Scientist: The target is a HIT family protein from Bacillota: MHGDIFPDEGLIFYEDDKVRCQFEKYPRATGQTIIVAKEHYEDISEMPLELGTYILKISDAIIKLHKEIIGAEKVYICTICDGKRNHLYFQLLPRLKGEPKGYGNFVREEGIIMDYHETVELYKQKLKEIIQ

The starting minibinder is: GILEVTTNYKGKLIVIRVYKEDGKARISVESIGEKALPLPIYVRPNLELAEEFLKMVEEMKKTGKKEIPIPIDELLELAKKVLKAVKEYEKRKQ

The predicted pose of the binder on its target:
Amino acid sequence: MHGDIFPDEGLIFYEDDKVRCQFEKYPRATGQTIIVAKEHYEDISEMPLELGTYILKISDAIIKLHKEIIGAEKVYICTICDGKRNHLYFQLLPRLKGEPKGYGNFVREEGIIMDYHETVELYKQKLKEIIQ
Amino acid sequence: GILEVTTNYKGKLIVIRVYKEDGKARISVESIGEKALPLPIYVRPNLELAEEFLKMVEEMKKTGKKEIPIPIDELLELAKKVLKAVKEYEKRKQ
């Protein structure tokens, strides 16, 4: 199921009592990741400010890793809480050199991520260093 | 359509593209950066072209005519892996 916010254990690189962070298995952007709120909120207007601040802190850390590890030049952030499951999550959408800028990167055809275990372990290690 | 495979090969971020031009399957490889760290493989799937990719690599191995700077056995392994993943992806869509 595309755009599914269910946990995928092999793709999770960070999880605590507030959020879960994982790579998207069927990404539209190379290295696409999501940050899913553990508590249920229908959209960003319902979330506590403190959670939003925490999510931005985590987003900053993940963006730095996307630049360092996968070579993103930019990383876009969006939240589109208007799906069937309508639960708060944030998408991080890397743009590598030569890929479409802006919304063009959002409308790319769905892809597949493979051979990701070493990268996921590296993200786990480096996020502990940054967030802790 | 296109099949696109993005991967790290020996510290280089490369994109392999398989496409049709005038009814004939073509393959190109572009280096888009230098990276020493591990990367996942990213695939923009196309079943027909994933099958063509494997056929093209098998022919390269048979004839020894290879214009891609990846050792033939590694390229063959990649083509097989990509085709398997694309087939699994297509089953999910049905």
């Amino acid at each position: 199921m595309h755009g599914d916010i269910f946990p995928d254990e092999g793709l999770i690189f960070y999880e605590d009592d507030k959020v879960r962070c994982q790579f998207e298995k069927y990404p539209r952007a190379t290295g696409q990741t999501i940050i899913v709120a553990k508590e249920h909120y229908e959209d960003i207007s319902e979330m506590p400010l403190e959670l939003g601040t925490y999510i931005l802190k985590i987003s900053d850390a993940i963006i730095k890793l996307h630049k360092e590890i996968i070579g993103a030049e930019k990383v876009y952030i969006c939240t589109i809480c208007d799906g069937k499951r309508n639960h708060l999550y944030f998408q991080l959408l890397p743009r590598l050199k030569g890929e479409p800028k802006g919304y063009g990167n959002f409308v790319r055809e769905e892809g597949i991520i493979m051979d990701y275990h070493e990268t996921v372990e590296l993200y786990k290690q480096k996020l502990k260093e940054i967030i802790q | 359509g296109i099949l696109e495979v993005t991967t790290n090969y020996k510290g280089k971020l490369i994109v392999i593209r398989v496409y049709k031009e005038d009814g004939k399957a073509r393959i190109s490889v572009e280096s888009i950066g230098e990276k020493a760290l591990p990367l996942p493989i990213y695939v923009r799937p196309n079943l027909e072209l994933a099958e063509e990719f494997l056929k093209m690599v098998e022919e390269m191995k048979k004839t020894g005519k290879k214009e891609i700077p990846i050792p033939i056995d590694e390229l063959l392994e990649l083509a097989k892996k990509v085709l398997k993943a694309v087939k699994e992806y297509e089953k999910r869509k049905q």

All structures, and all gains, losses and ties in binding, are computed rather than measured.

What happens to binding if we go with V43I+P45L?

Colleague: It's predicted to weaken. The larger side chains add packing around target Ile112, but neighbouring binder residues Tyr42 and Arg44 lose hydrogen bonds to the target backbone, suggesting their strand shifts. Only improvements carry forward, so the starting design remains the parent.

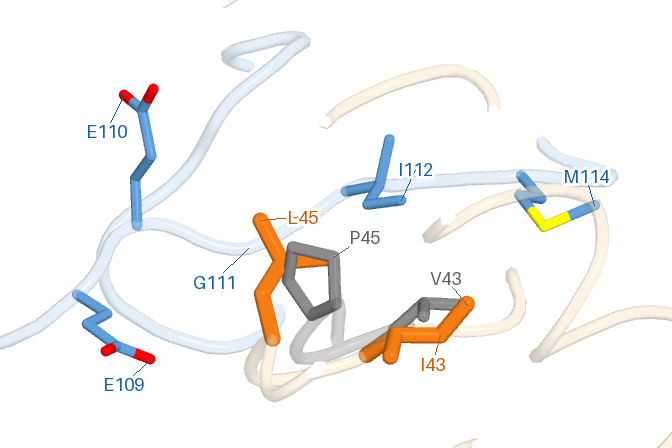
V43I+P45L near target Ile112 and Met114, with old side chains gray, new ones orange and target residues blue. Here and below, any dashes link polar atoms that lie close in one sampled model; the text follows the consensus of the predictions, so the two can differ.

Scientist: With I41W+R44H, would the complex be more or less stable?

Colleague: Less stable, by prediction. Tryptophan finds no new partners despite its bulk. Histidine bonds to target Glu109 but loses arginine's hydrogen bond to the target's Arg28 backbone, perhaps for lack of reach.

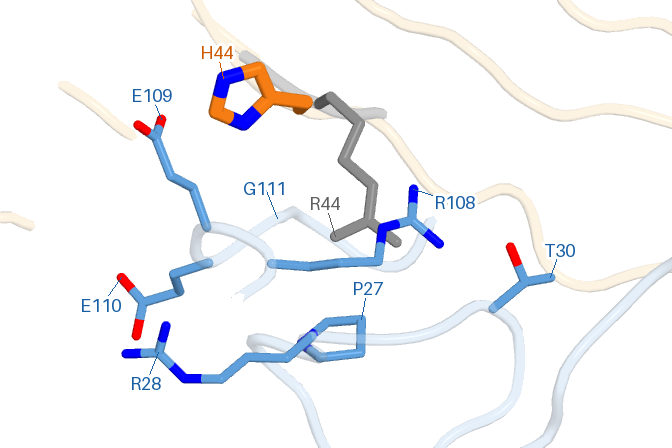
R44H near target Arg28, Arg108 and Glu109.

Scientist: Could I41M+M56L give a tighter hold?

Colleague: No, the predicted hold stays similar. Methionine reproduces isoleucine's contacts with target Met114 and Asp115, while position 56, in the binder's first helix, makes no lasting target contact.

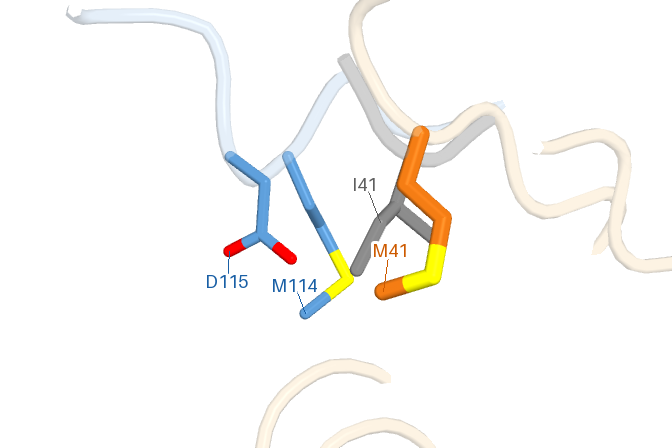
I41M beside target Met114 and Asp115.

Scientist: What happens with K81F+V86D?

Colleague: Modelled binding gets weaker. In the binder's second helix, phenylalanine still meets target Met114 but cannot replace lysine's salt bridge to Asp115. Aspartate also puts charge where valine grazed the target's hydrophobic Ile112. Either could hurt.

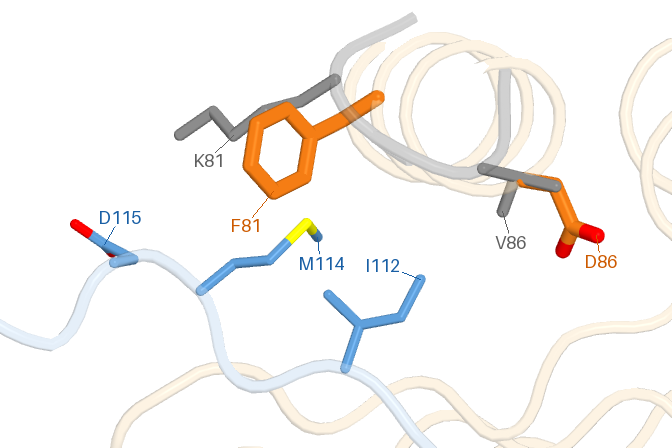
K81F+V86D near target Ile112, Met114 and Asp115.

Scientist: Would E4D+Y89L make the complex more or less stable?

Colleague: Less stable, as computed. The shorter acid on the binder's first strand loses its salt bridge to target Arg108. Leucine, in the second helix, still touches target Tyr26 but gives up tyrosine's Ile112 packing and hydrogen bond to Glu110.

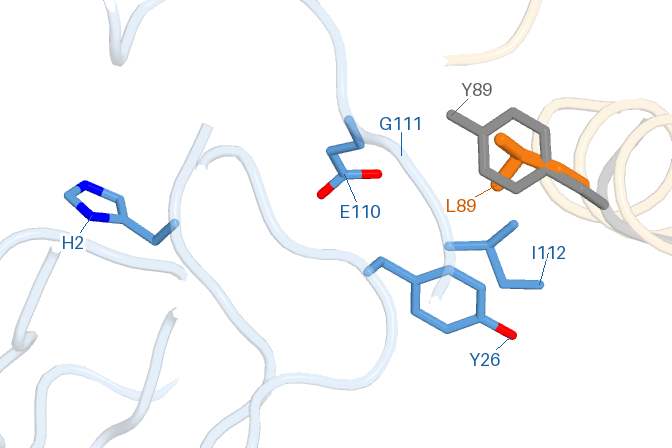
Y89L near target Tyr26, Glu110 and Ile112.

Scientist: Could L13K+Y89R tighten the hold?

Colleague: Yes, a tighter hold is predicted, and this becomes the parent. On the binder's second strand, lysine hydrogen-bonds to the target's Ile69 backbone and rests against Ile70, which leucine only brushed. Arginine pairs with target Glu109 and bonds to Glu110's backbone, plausibly suiting that acidic loop. Neither edit can be credited alone.

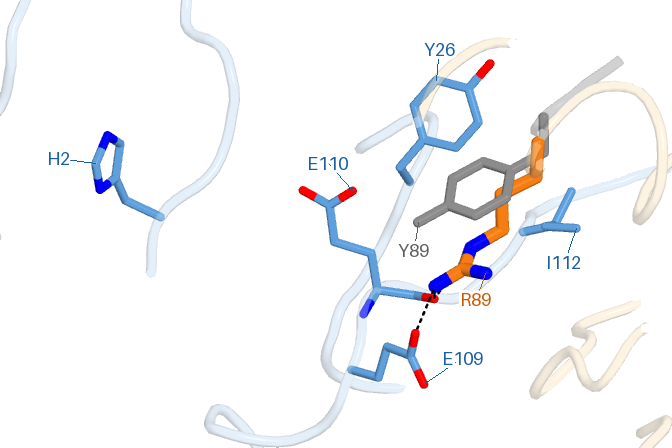
Y89R near target Glu109, Glu110 and Ile112.

Scientist: What does P38N+I41Y do to binding?

Colleague: It's predicted to get much weaker. In the binder's loop, asparagine hydrogen-bonds to target Thr119 but abandons proline's packing against Glu118 and Leu122. Losing the ring may also loosen the loop. Tyrosine merely keeps isoleucine's partners.

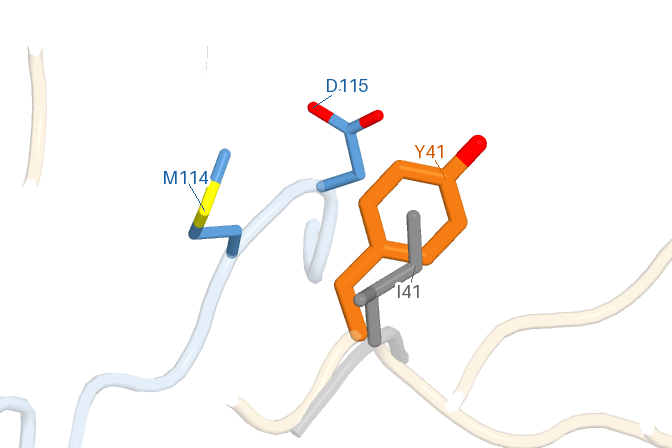
I41Y beside target Met114 and Asp115.

Scientist: If L39R+R92K went in, would stability rise or fall?

Colleague: It's expected to fall. The new arginine gains a hydrogen bond to the target's Ile70 backbone. However, binder position 92 loses its Tyr26 packing and Glu110 salt bridge with the target, and its lysine sits near target Lys25, where repulsion is plausible.

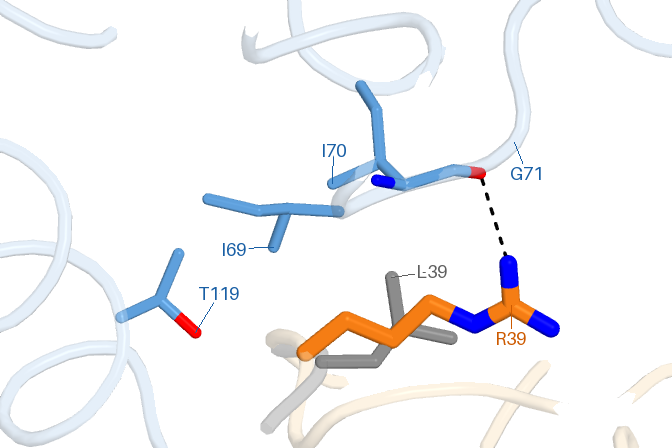
L39R near target Ile69 and Ile70.

Scientist: Could L39H+R89N strengthen the hold?

Colleague: Yes, the modelled hold tightens, and both edits enter the parent. The contacts don't explain why: histidine only skims the target around Ile70, while asparagine keeps contact with target Ile112 but drops the Glu109 salt bridge. That bridge appears dispensable.

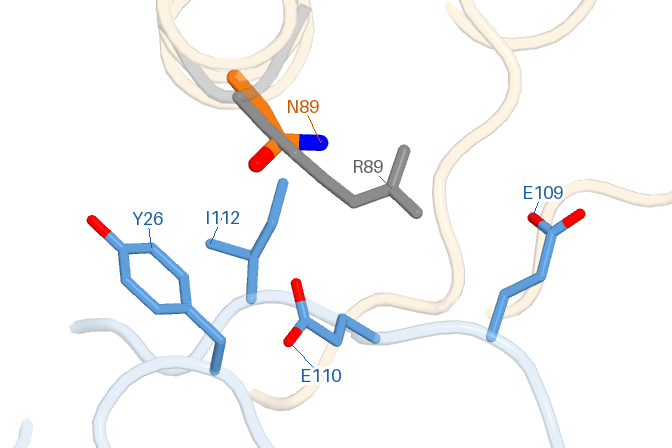
R89N near target Glu109 and Ile112.

Scientist: What happens if we go with K81Q+R92K?

Colleague: Predicted binding weakens. The binder's second helix loses its salt bridges to target Asp115 and Glu110. Glutamine is uncharged, and lysine, though positive, may lack the reach and broad, flat tip that let arginine engage both Glu110 and Tyr26 on the target.

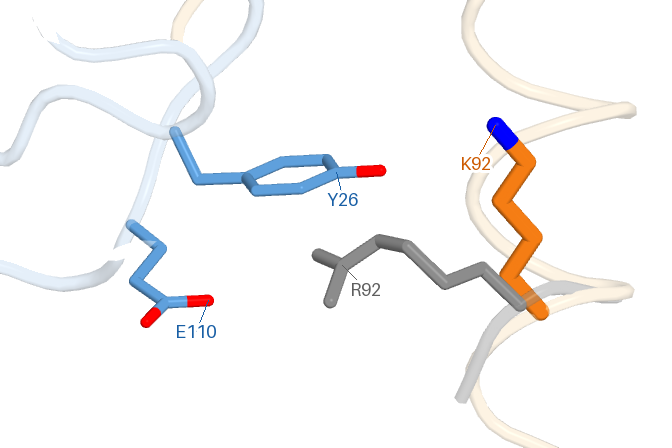
R92K near target Tyr26 and Glu110.

Scientist: Would R44E+A85V leave the complex more or less stable?

Colleague: Far less stable, by prediction. No reliable bound arrangement emerges, so explanations are tentative. Glutamate cannot donate arginine's hydrogen bond to the target's Arg28 backbone, and valine might crowd alanine's spot against target Ile112 and Met114.

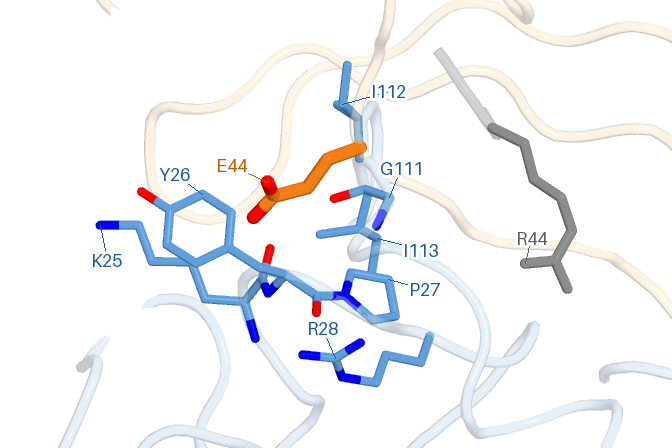
R44E overlaid on the parent's pose, near target Pro27 and Arg28.

Scientist: Could R44Q+P45D give a firmer hold?

Colleague: No, the computed hold is much looser. Glutamine loses the bond to the target's Arg28 backbone and only grazes Arg108. Aspartate trades proline's packing on target Ile112 for a backbone hydrogen bond with Glu110, bringing negative charge toward an acidic stretch.

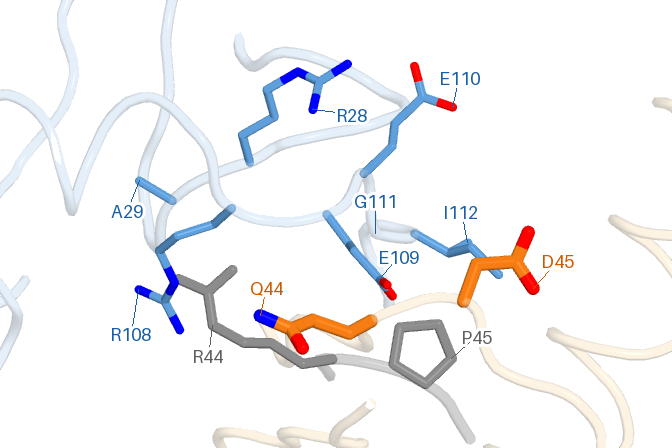
R44Q+P45D near target Arg28, Glu110 and Ile112.

Scientist: How does binding respond to P40A+R92Y?

Colleague: It weakens in the prediction. Alanine still meets target Ile113 and Tyr116, but offers less surface and rigidity than proline. Tyrosine lies against target His2 and Tyr26, yet has no charge to pair with Glu110.

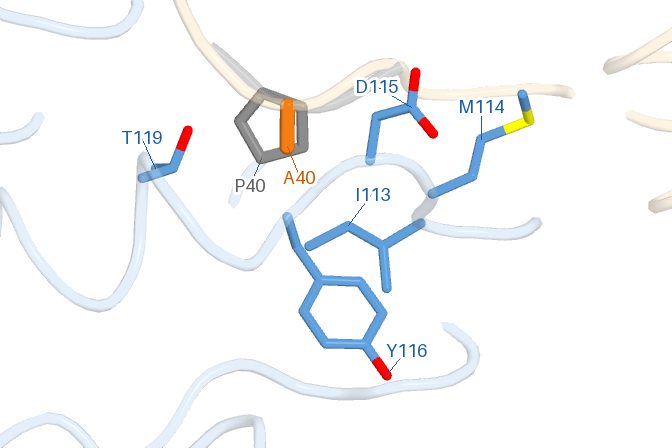
P40A near target Ile113, Tyr116 and Thr119.

Scientist: With P38R+I41W, is the complex more or less stable?

Colleague: Much less stable, as modelled. Arginine gains a salt bridge to target Glu118, and tryptophan a hydrogen bond to Asp115. But binder Tyr42 loses target Gly31 and Ile113, so the new bonds may come at the cost of the strand's fit.

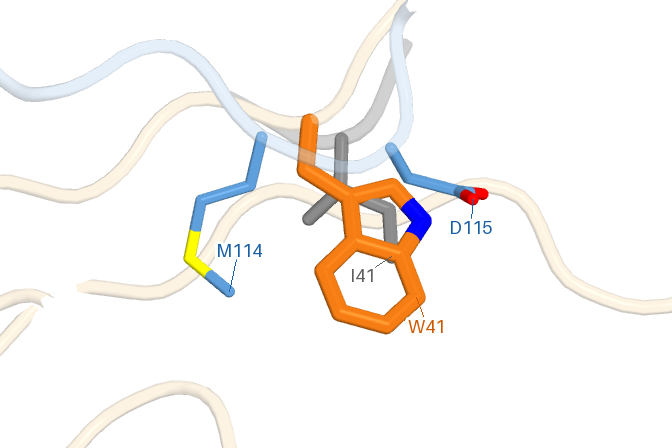
I41W beside target Met114 and Asp115.

Scientist: Could K13Y+A85V make the binder hold tighter?

Colleague: No, a looser hold is expected. Tyrosine preserves the hydrogen bond lysine now makes to the target's Ile70 backbone, and valine retains target Ile112 and Met114. The contacts offer no clear cause, though valine generally suits helices less well than alanine.

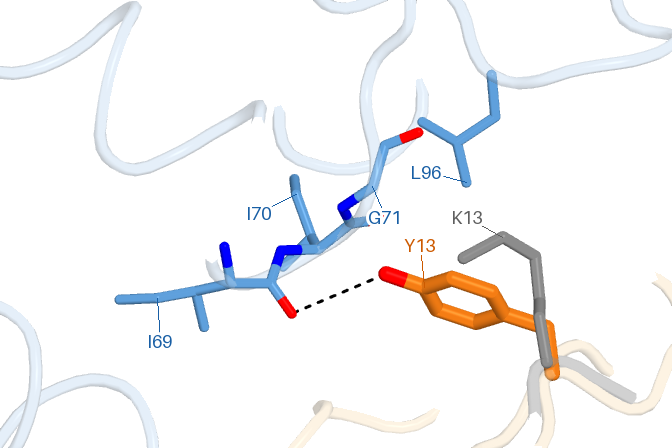
K13Y near target Ile70 and Leu96.

Scientist: What happens to binding with Y42Q+R44Y?

Colleague: It's predicted to drop sharply. Glutamine keeps the bond to the target's Gly31 backbone but loses the ring's packing against Gly31 and Ile113. The new tyrosine maintains the bond to target Arg28, while binder Pro45 and Ala85 lose target Ile112. Hydrogen bonds alone seem insufficient here.

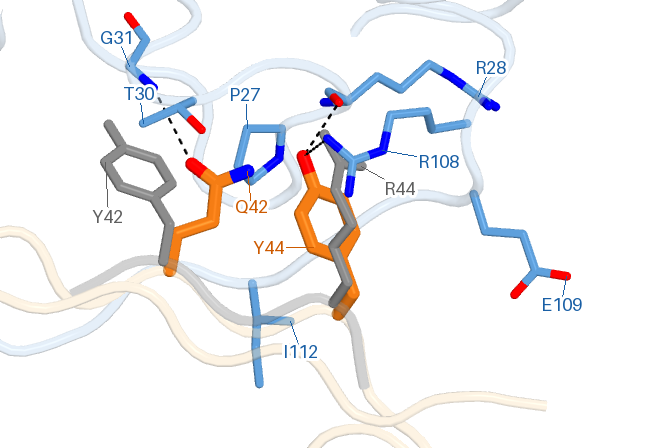
Y42Q+R44Y near target Pro27, Arg28, Gly31 and Arg108.

Scientist: If T6I+I41T went in, would the complex be more or less stable?

Colleague: More stable, by prediction, making this the parent. Threonine, compact and branched like isoleucine, keeps the backbone pairing with target Met114 and adds a hydrogen bond to Asp115. On the binder's first strand, the new isoleucine lightly touches target Thr30 and Leu96. Either edit could contribute.

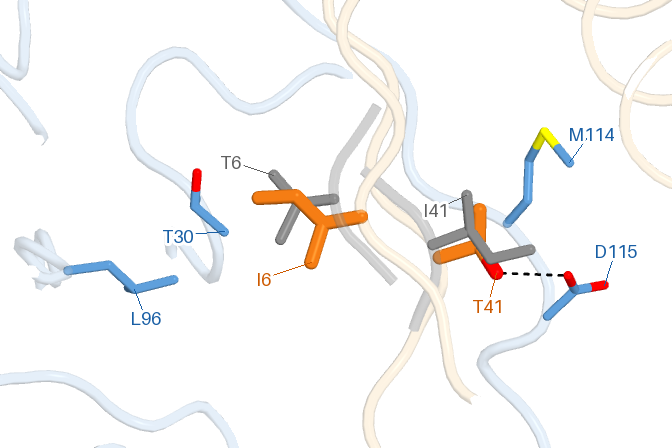
T6I+I41T near target Thr30, Leu96, Met114 and Asp115.

Scientist: Could L37Y+P40N give a tighter hold?

Colleague: No, the predicted hold is far looser. Tyrosine loses most of leucine's contact with target Glu68 and Ile69, and asparagine loses proline's with Ile113. Binder Tyr42 also drops its bond to target Gly31, suggesting the disturbance spreads from loop to strand.

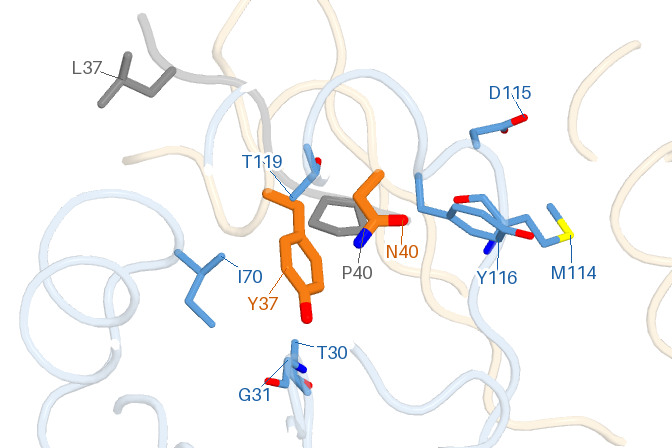
L37Y+P40N near target Ile70, Tyr116 and Thr119.

Scientist: Which design comes out best?

Colleague: The one carrying T6I+L13K+L39H+I41T+Y89N, predicted to bind far better than the start: GILEVITNYKGKKIVIRVYKEDGKARISVESIGEKALPHPTYVRPNLELAEEFLKMVEEMKKTGKKEIPIPIDELLELAKKVLKAVKENEKRKQ

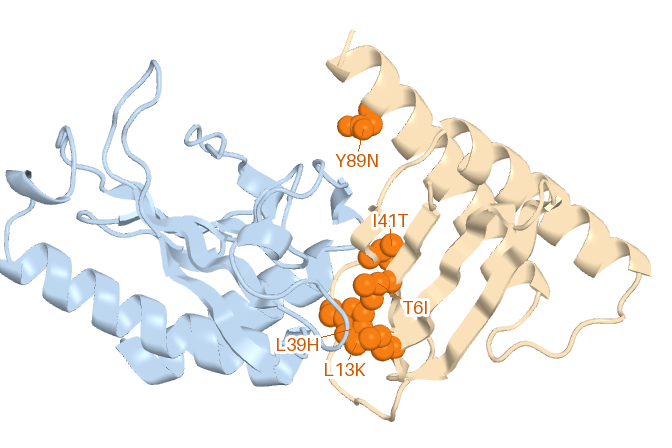
The final complex, with the target pale blue, the binder pale orange and side chains changed from the start as orange spheres.

Scientist: What does this target want from a binder?

Colleague: The predictions favor a strand whose positions 41 and 43 pair, backbone to backbone, with target Met114 and Ile112. Along it, they favor a compact hydrogen-bonding side chain, Thr41, beside target Asp115; aromatic Tyr42 against target Pro27, Gly31 and Ile113; and long Arg44 reaching the target's Arg28 backbone. Binder Leu37, Pro38, Pro40 and Pro45 supply flanking hydrophobic packing, while binder Lys13 and His39 meet target Ile70.

On the binder's second helix, they favor small Ala85 and Asn89 against target Ile112, with positive Lys81 and Arg92 pairing with target Asp115 and Glu110.

They disfavor designs that replace those prolines or Arg44, put large aromatics at 41, or break those two salt bridges. Since edits came in pairs, each preference is an inference, but extra contacts never produce a predicted gain when binder Tyr42 loses its own.